# Reading a minibinder interface on a bacterial RNA-binding protein, one mutation at a time

The binder here covers a mixed surface: one face of a target helix, a strand and the turn after it, and the tail of the chain. The target is an RNA-binding protein from Candidatus Cloacimonadota. All structures and binding effects below are computed predictions; none has been measured.

Target sequence: MRIDLLMNKLCLTKTRSIAKNACDKGLISVNGKAAKASLIVKANDIVEMKLYGYLHQFRLNEIPTGNVAKKDAANYYEMLKREPLE

Starting binder, 75 residues: GLEEAYRAAKERYGFSDEQADLAVEAVRVLREFRRRGFARKDKAVVNNYLALVGDADNPEVRRAFYRLLAEFVNQ

A model of the two together, with the target as the first chain:
Amino acid sequence: MRIDLLMNKLCLTKTRSIAKNACDKGLISVNGKAAKASLIVKANDIVEMKLYGYLHQFRLNEIPTGNVAKKDAANYYEMLKREPLE
Amino acid sequence: GLEEAYRAAKERYGFSDEQADLAVEAVRVLREFRRRGFARKDKAVVNNYLALVGDADNPEVRRAFYRLLAEFVNQ
């Protein structure tokens, strides 16, 4: 699954467009490397994102295979760090 | 409040719904950071939200965003 779609499906961004803009601006990294919006992510990837005034770092537990209910979205990742941006 | 900031974004500055939502969220986060003593982080937060705003390279959009934040964050 592309990271820009994943971020929207897991309710990490309000829209997929925001996720794409974040990738284009170098605000999303996967396993320590800046991610293009088209990057295919997999289970156990470490994602770092600078969104909404915070630095988030999380590990993907599982890649969804369909639609994700908002209440279930947090089951797909483990938040490791969330800190105000510097 | 934040409803007033949203209305200003839409009516005074002509923002799209997405731009207005991001701008109002920026107001909320900047107010929170100031309450927590993180005022030195204002520039980083503003730049972060501007990176997410569509058409942010447009000088009119950037100016409007800064003016809205100055009006509603410093209250």
């Amino acid at each position: 699954m592309r990271i820009d779609l994943l971020m929207n499906k897991l309710c990490l961004t309000k829209t997929r467009s925001i996720a794409k803009n974040a990738c284009d601006k170098g605000l999303i990294s996967v396993n320590g490397k800046a991610a293009k919006a088209s990057l295919i992510v997999k289970a156990n990837d470490i994602v770092e994102m600078k969104l909404y005034g915070y630095l988030h770092q999380f590990r993907l537990n599982e890649i969804p295979t369909g639609n994700v209910a908002k209440k279930d979205a947090a089951n797909y990742y483990e938040m490791l760090k969330r800190e105000p941006l510097e | 409040g934040l409803e007033e900031a949203y209305r200003a974004a839409k009516e005074r500055y002509g923002f799209s719904d997405e731009q207005a939502d991001l701008a109002v969220e920026a107001v909320r986060v900047l107010r929170e950071f100031r309450r927590r003593g993180f005022a030195r982080k204002d520039k980083a937060v503003v730049n972060n939200y501007l990176a997410l705003v569509g058409d942010a390279d447009n000088p009119e959009v950037r100016r409007a965003f800064y003016r809205l934040l100055a009006e509603f964050v410093n209250q």

On the target, the helix offers I18, N21, A22 and K25, with K14 and T15 in the loop just before it. Next to it lie K50 to Y54, and the tail adds P84, L85 and E86. The binder answers with two helices. Helix 2 brings E18, D21, L22 and F33; helix 3 brings F38, K41, A44, V45, N48, Y49, A51 and L52. Each candidate below is compared with the parent sequence, meaning the best design so far.

## 1. E18K with D57N

Binder E18, on helix 2, hydrogen-bonds to target T15 and packs against I18. D57 sits in a loop and only grazes target K25. This candidate changes both residues.

After E18K and D57N, the predicted affinity for the target is lower, so the parent sequence stays as it was. The model gives no trustworthy placement for either new side chain. Losing glutamate's hydrogen bond to T15 may be part of the cause, but the two mutations can't be separated here.

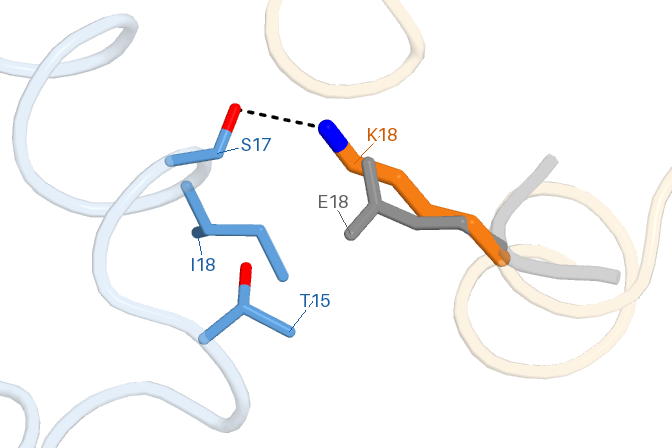
Close-up of E18K near target residues T15, S17 and I18, with the old side chain in gray, the new one in orange and the target's residues in blue. Dashes in these pictures mark polar contacts in a single prediction; only those that persist from model to model count as bonds in the text.

## 2. A56G

Binder A56 is in the loop after helix 3 and has no steady contact with the target. The mutation trims its side chain to a single hydrogen.

The A56G change helps binding, according to the prediction, and it is carried forward. G56 doesn't make steady contact either, so the interface doesn't explain the gain. Glycine does make a loop more flexible, which might help indirectly.

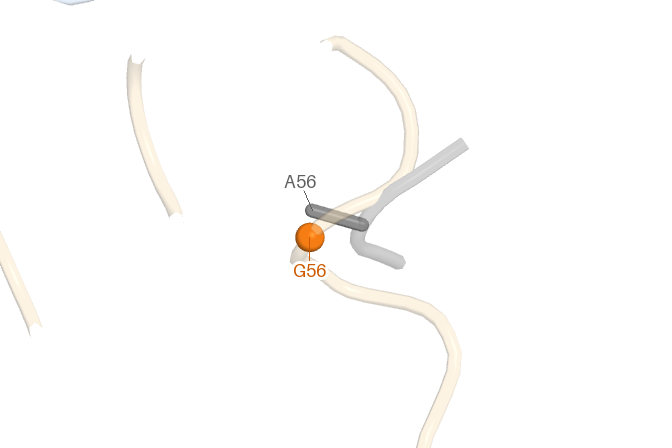
Close-up of A56G, where no target residue is close enough to be drawn.

## 3. E25R

Binder E25 is on helix 2, at the edge of the interface, with only a slight contact to target Y52. Arginine is longer and reverses the charge.

If you make E25R in this binder, predicted binding to the target goes down by a large margin, and the mutation is dropped. R25 has no reliable modelled position. The likely problem is a bulky positive charge on a side of the interface where the target already has K14.

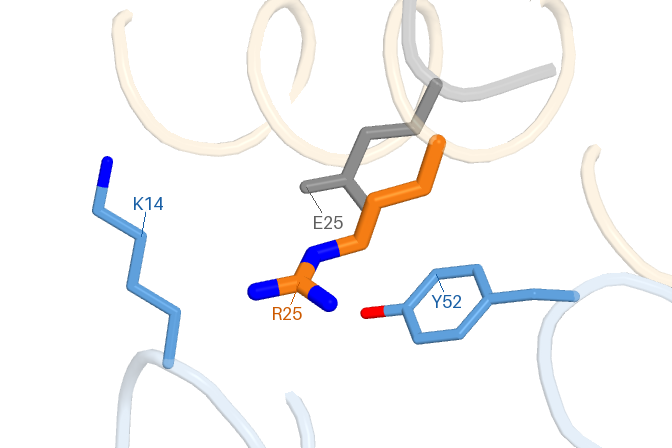
Close-up of E25R with target residues K14 and Y52.

## 4. E18M

Back to binder E18, with its hydrogen bond to target T15 and its packing on I18. Methionine is similar in length but has no charge and is far less polar.

Scored the E18M variant; predicted verdict: strongly detrimental. The parent sequence is unchanged, and the model can't place M18 with confidence. Methionine could still cover I18, so the lost hydrogen bond to T15 is the likelier cause.

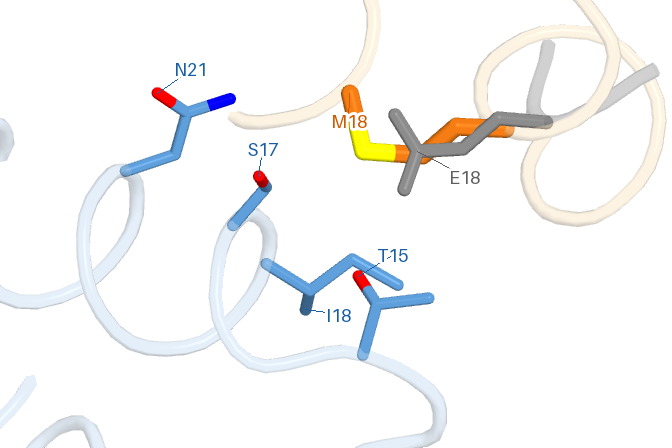
Close-up of E18M with target residues T15, S17, I18 and N21.

## 5. E18A with L22K

This candidate changes two neighbors on the same face of helix 2. E18 holds target T15 and I18, while L22 packs against target I18 and Y52.

Per the prediction, E18A with L22K appears to compromise binding badly, and neither mutation is kept. Neither new residue gets a dependable set of contacts. Alanine is too short to replace glutamate's reach, and lysine puts a charge where an oily side chain was. Either could be to blame, or both.

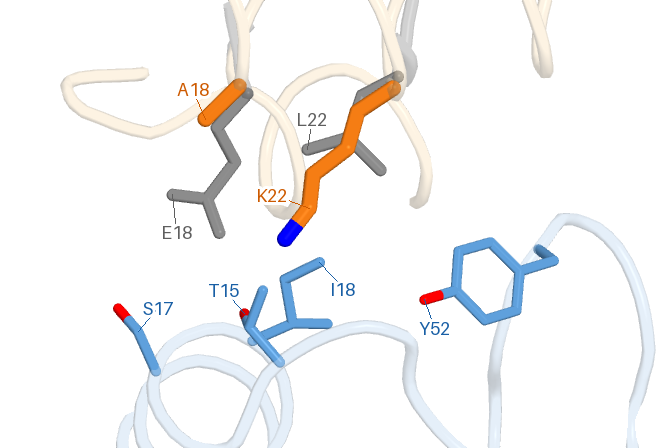
Close-up of E18A and L22K laid onto the parent's pose, with target residues T15, S17, I18 and Y52.

## 6. N48R with L52Y

Both residues are on helix 3. The N48 side chain hydrogen-bonds to the target backbone at K50, Y52 and G53 and packs on L85. L52 packs on target I18, A22, L51 and Y52, and its own backbone hydrogen-bonds to N21.

After N48R and L52Y, the predicted affinity is much lower, and the parent sequence stands. The modelled contacts of R48 and Y52 are too uncertain to read. Both replacements are much larger than the originals, so crowding is a fair guess, though the pair doesn't show which one matters more.

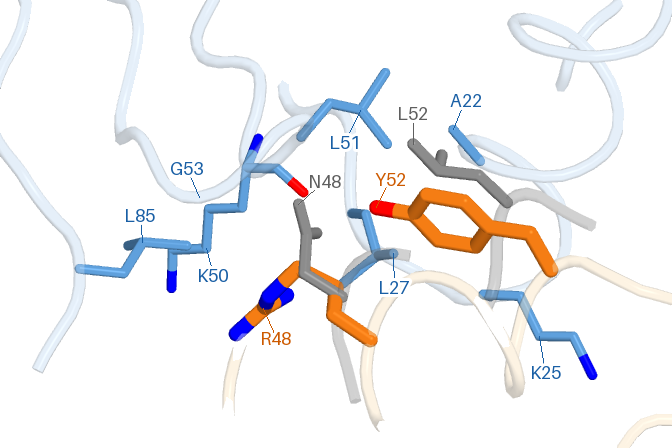
Close-up of N48R and L52Y with target residues A22, K25, L27, K50, L51, G53 and L85.

## 7. L22I

Binder L22 packs between target I18 and Y52. Isoleucine has the same number of atoms and the same oily character, but it branches closer to the backbone.

The L22I change hurts binding in the prediction, so leucine stays. I22 can't be placed confidently. With size and polarity nearly constant, side-chain shape is the natural suspect.

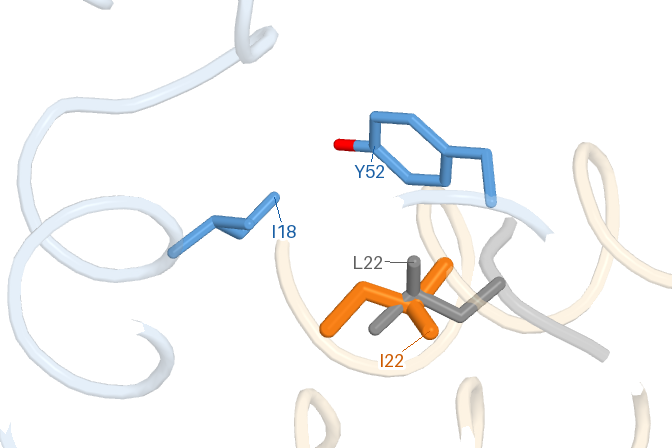
Close-up of L22I with target residues I18 and Y52.

## 8. F33I

Binder F33, near the end of helix 2, packs on target Y54 and P84. Isoleucine stays oily but is smaller and has no ring.

If you make F33I in this binder, predicted binding goes down sharply, and the parent sequence keeps F33. No reliable contacts are modelled for I33. A smaller, ringless side chain probably covers Y54 and P84 less well.

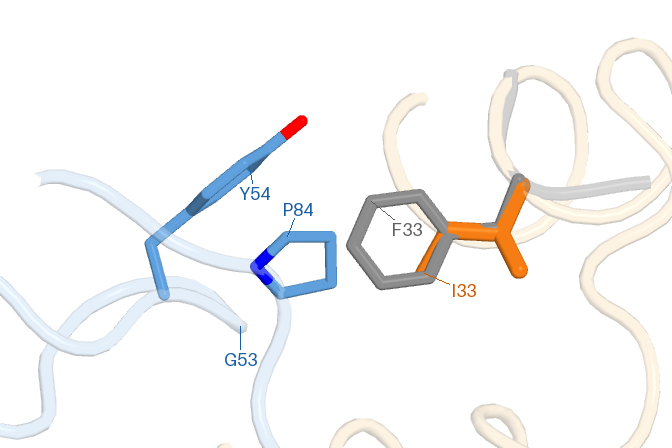
Close-up of F33I laid onto the parent's pose, with target residues G53, Y54 and P84.

## 9. N48S

This one tests binder N48 alone. Its side chain hydrogen-bonds to the target backbone at K50, Y52 and G53, and it also packs on L85. Serine is polar too, but shorter.

Scored the N48S variant; predicted verdict: heavily detrimental. Asparagine stays, and S48 has no trusted position in the model. Serine can hydrogen-bond, but it probably lacks the size to serve all three backbone sites.

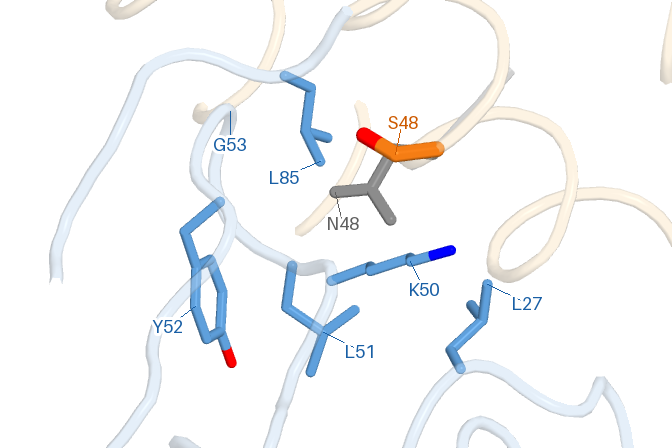
Close-up of N48S with target residues L27, K50, L51, Y52, G53 and L85.

## 10. E25T

Binder E25 again, with its light touch on target Y52. Threonine is smaller and uncharged.

Per the prediction, E25T appears to be neutral, and the parent sequence is kept. T25 touches Y52 just as lightly, while A44 elsewhere on the binder loses its packing on target L85. Glutamate's negative charge doesn't seem essential here, which fits the idea that arginine failed because of what it added.

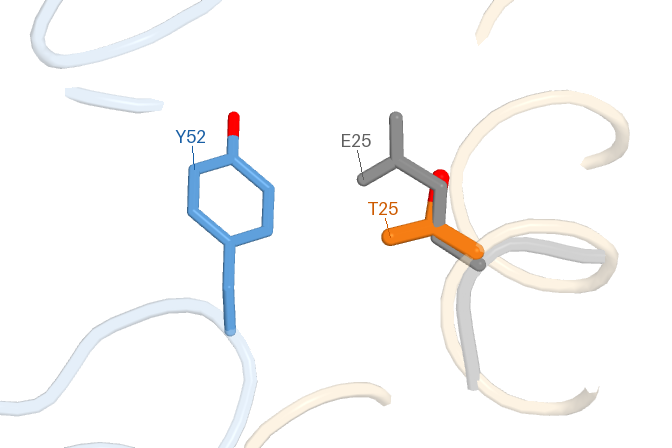
Close-up of E25T with target residue Y52.

## 11. L22M

Binder L22 still packs on target I18 and Y52. Methionine is oily as well, but longer and more flexible.

After L22M, the predicted affinity for the target is lower, and leucine stays. M22 keeps both I18 and Y52, but V45 on helix 3 loses its packing on target G53. The contacts at position 22 itself don't explain the drop; a slightly poorer fit may disturb the neighboring helix.

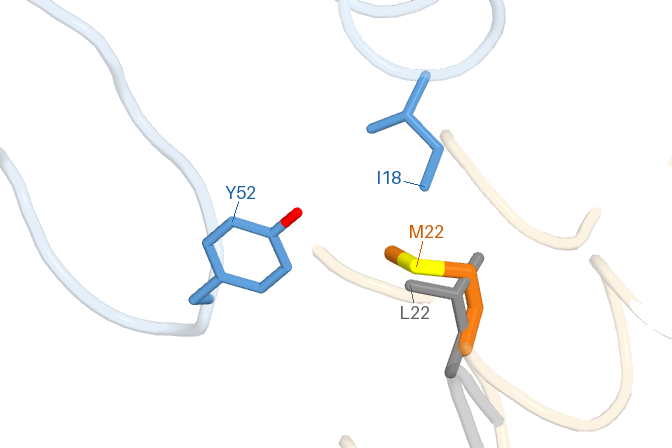
Close-up of L22M with target residues I18 and Y52.

## 12. F33Q

Binder F33 packs on target Y54 and P84. Glutamine swaps the aromatic ring for a polar chain.

The F33Q change is neutral for binding, by prediction, so it isn't carried forward. Q33 still packs on Y54 and gains a hydrogen bond to the backbone of G53, but it gives up P84, and A44 loses L85. The new hydrogen bond probably offsets the lost packing, something isoleucine's side chain couldn't do.

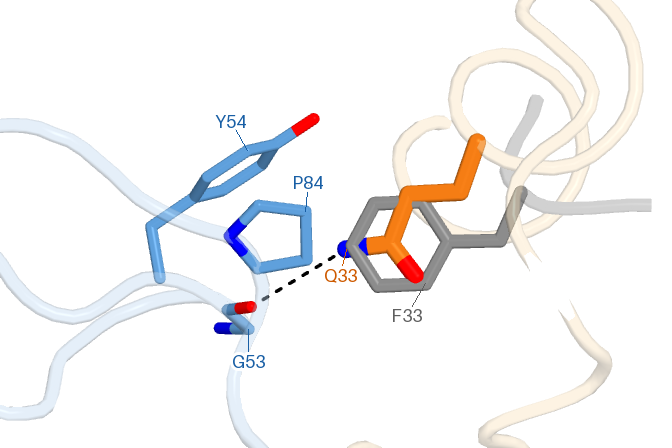
Close-up of F33Q with target residues G53, Y54 and P84.

## 13. R36F with N48Q

Binder R36, at the end of helix 2, makes only marginal contact with target Y54. N48 makes its hydrogen bonds to the backbone of K50, Y52 and G53 and packs on L85. Glutamine keeps asparagine's amide group on a longer chain.

If you make R36F and N48Q together, predicted binding goes down a great deal, and the parent sequence is unchanged. Neither new residue has contacts worth trusting. The extra length at 48 may misplace the amide, but R36F could share the blame.

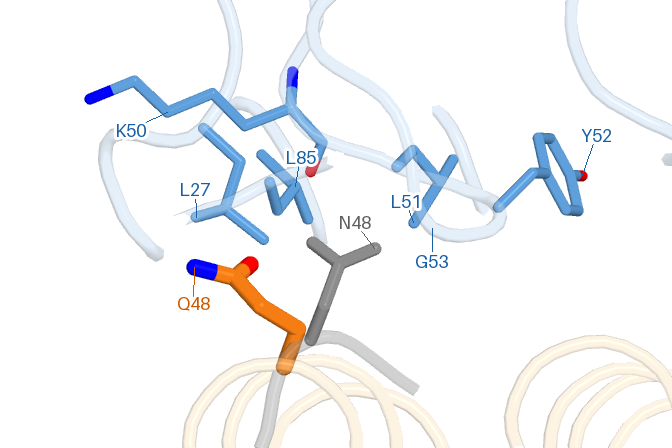
Close-up of N48Q with target residues L27, K50, L51, Y52, G53 and L85.

## 14. E25S with K41Y

Binder E25 barely reaches target Y52. K41, on helix 3, packs on target P84. This candidate puts a small polar residue at 25 and a large aromatic one at 41.

Scored the E25S and K41Y variant; predicted verdict: strongly beneficial. Both mutations join the parent sequence. S25 touches Y52 as lightly as before, while Y41 packs on P84, L85 and E86. Tyrosine's broad aromatic surface is a plausible source of the gain, but no candidate tests the two changes separately.

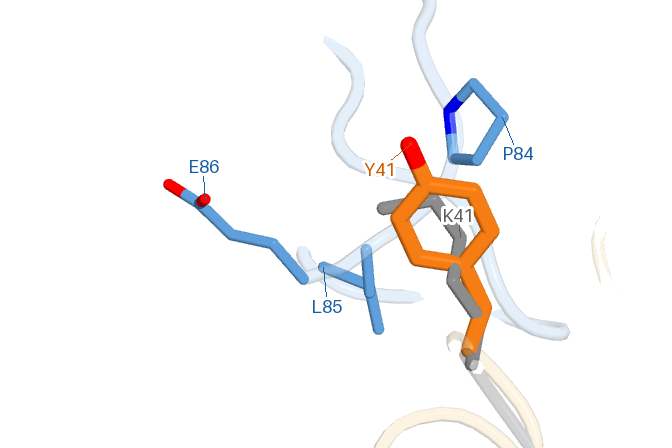
Close-up of K41Y with target residues P84, L85 and E86.

## 15. L22D

Binder L22 packs on target I18 and Y52. Aspartate is shorter and negatively charged.

Per the prediction, L22D appears to compromise binding severely, so leucine remains. D22 has no dependable modelled contacts. A charged group is a poor partner for the oily side chain of I18, which is probably the main cost.

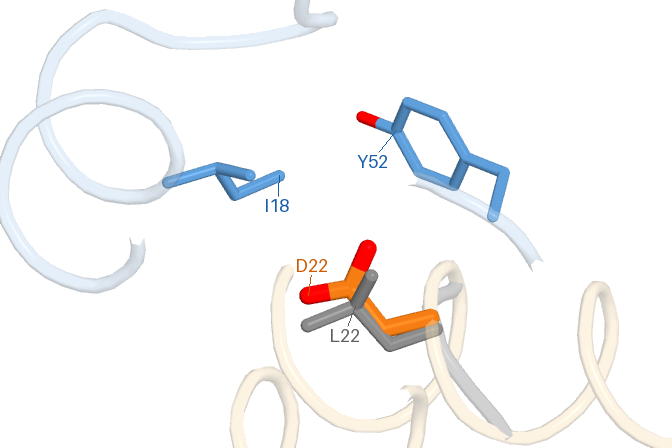
Close-up of L22D laid onto the parent's pose, with target residues I18 and Y52.

## 16. A51I

Binder A51, on helix 3, packs its small side chain on target K25. Isoleucine is larger and oilier.

After A51I, the predicted affinity for the target is higher, and the mutation is carried forward. I51 packs on K25 and also reaches L27, probably because it has more oily surface to offer. Nearby contacts shift too: E18 trades its hydrogen bond to T15 for one to N21 and now packs on S17, D21 packs on K14, L22 lets go of Y52, and L52 lets go of I18.

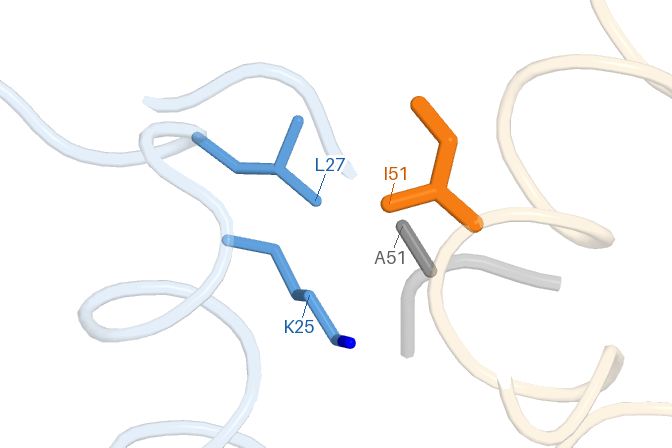
Close-up of A51I with target residues K25 and L27.

## 17. V53M

Binder V53 is near the end of helix 3 and has no steady contact with the target. Methionine is longer and more flexible.

The V53M change hurts binding in the prediction, and valine stays. M53 just brushes target N21. Around it, E18 goes back to T15 and loses S17 and N21, while L52 loses its packing on N21. L22 regains Y52, and the backbone of I51 gains a hydrogen bond to N21. With contacts both won and lost, the cause isn't clear.

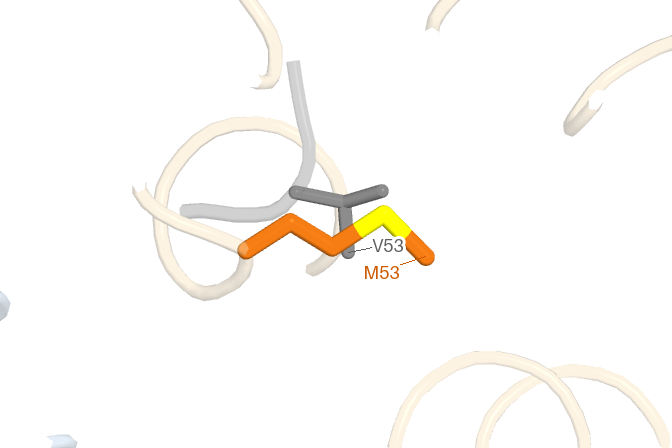
Close-up of V53M, where no target residue is close enough to be drawn.

## 18. L52Y

Binder L52 now packs on target N21 and L27. This candidate tests tyrosine there on its own.

If you make L52Y in this binder, predicted binding goes down by a wide margin, and the parent sequence keeps leucine. Y52 packs on target L27 and L51 but loses N21. E18 regains its hydrogen bond to T15, yet loses S17 and its packing on I18. The bulkier ring probably doesn't fit without disturbing helix 2.

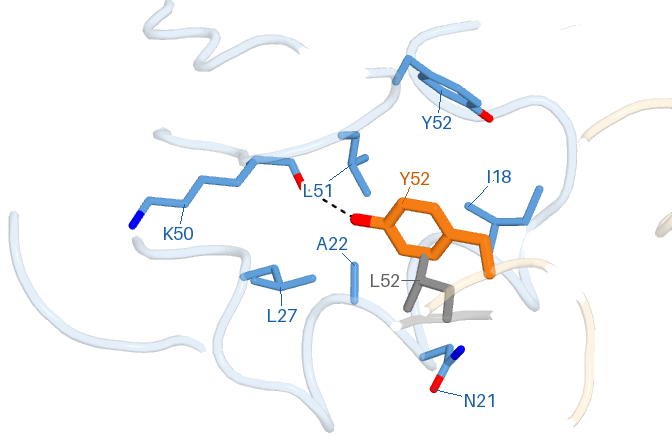
Close-up of L52Y with target residues I18, N21, A22, L27, K50, L51 and Y52.

## The best design, and what this target wants

The best predicted design is the A51I candidate, which carries A56G, E25S, K41Y and A51I. It is predicted to bind far better than the starting binder.

Final binder: GLEEAYRAAKERYGFSDEQADLAVSAVRVLREFRRRGFARYDKAVVNNYLILVGDGDNPEVRRAFYRLLAEFVNQ

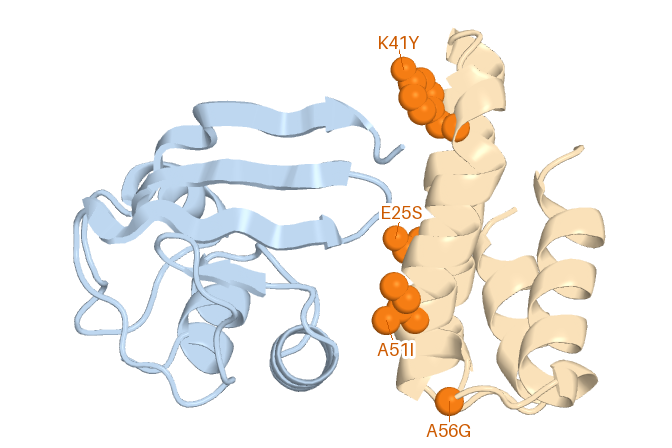
The whole final complex, with the target in pale blue, the binder in pale orange and the side chains that differ from the start shown as orange spheres.

The predictions favor a binder that keeps N48 on helix 3. Its side chain hydrogen-bonds to the target backbone at K50, Y52 and G53, and serine alone is much worse. Arginine and glutamine also fail there, though each was tried alongside another mutation.

On helix 2, position 18 wants a side chain that can hydrogen-bond around the start of the target helix, at T15 or at S17 and N21. Glutamate does this; methionine does not. Position 22 wants leucine specifically: isoleucine and methionine are worse, and aspartate is much worse. Position 33 takes phenylalanine, or glutamine about equally well, but not isoleucine.

Elsewhere on helix 3, position 52 favors leucine over tyrosine. Position 51 rewards an oily side chain large enough to reach both K25 and L27. An aromatic residue at 41 looks good against P84 and E86, with the caveat that K41Y arrived together with E25S.

Avoid arginine at 25, where small polar residues look tolerable. Don't assume that residues without contacts are free to change, either: A56G is predicted to help and V53M to hurt, and the contacts fully explain neither.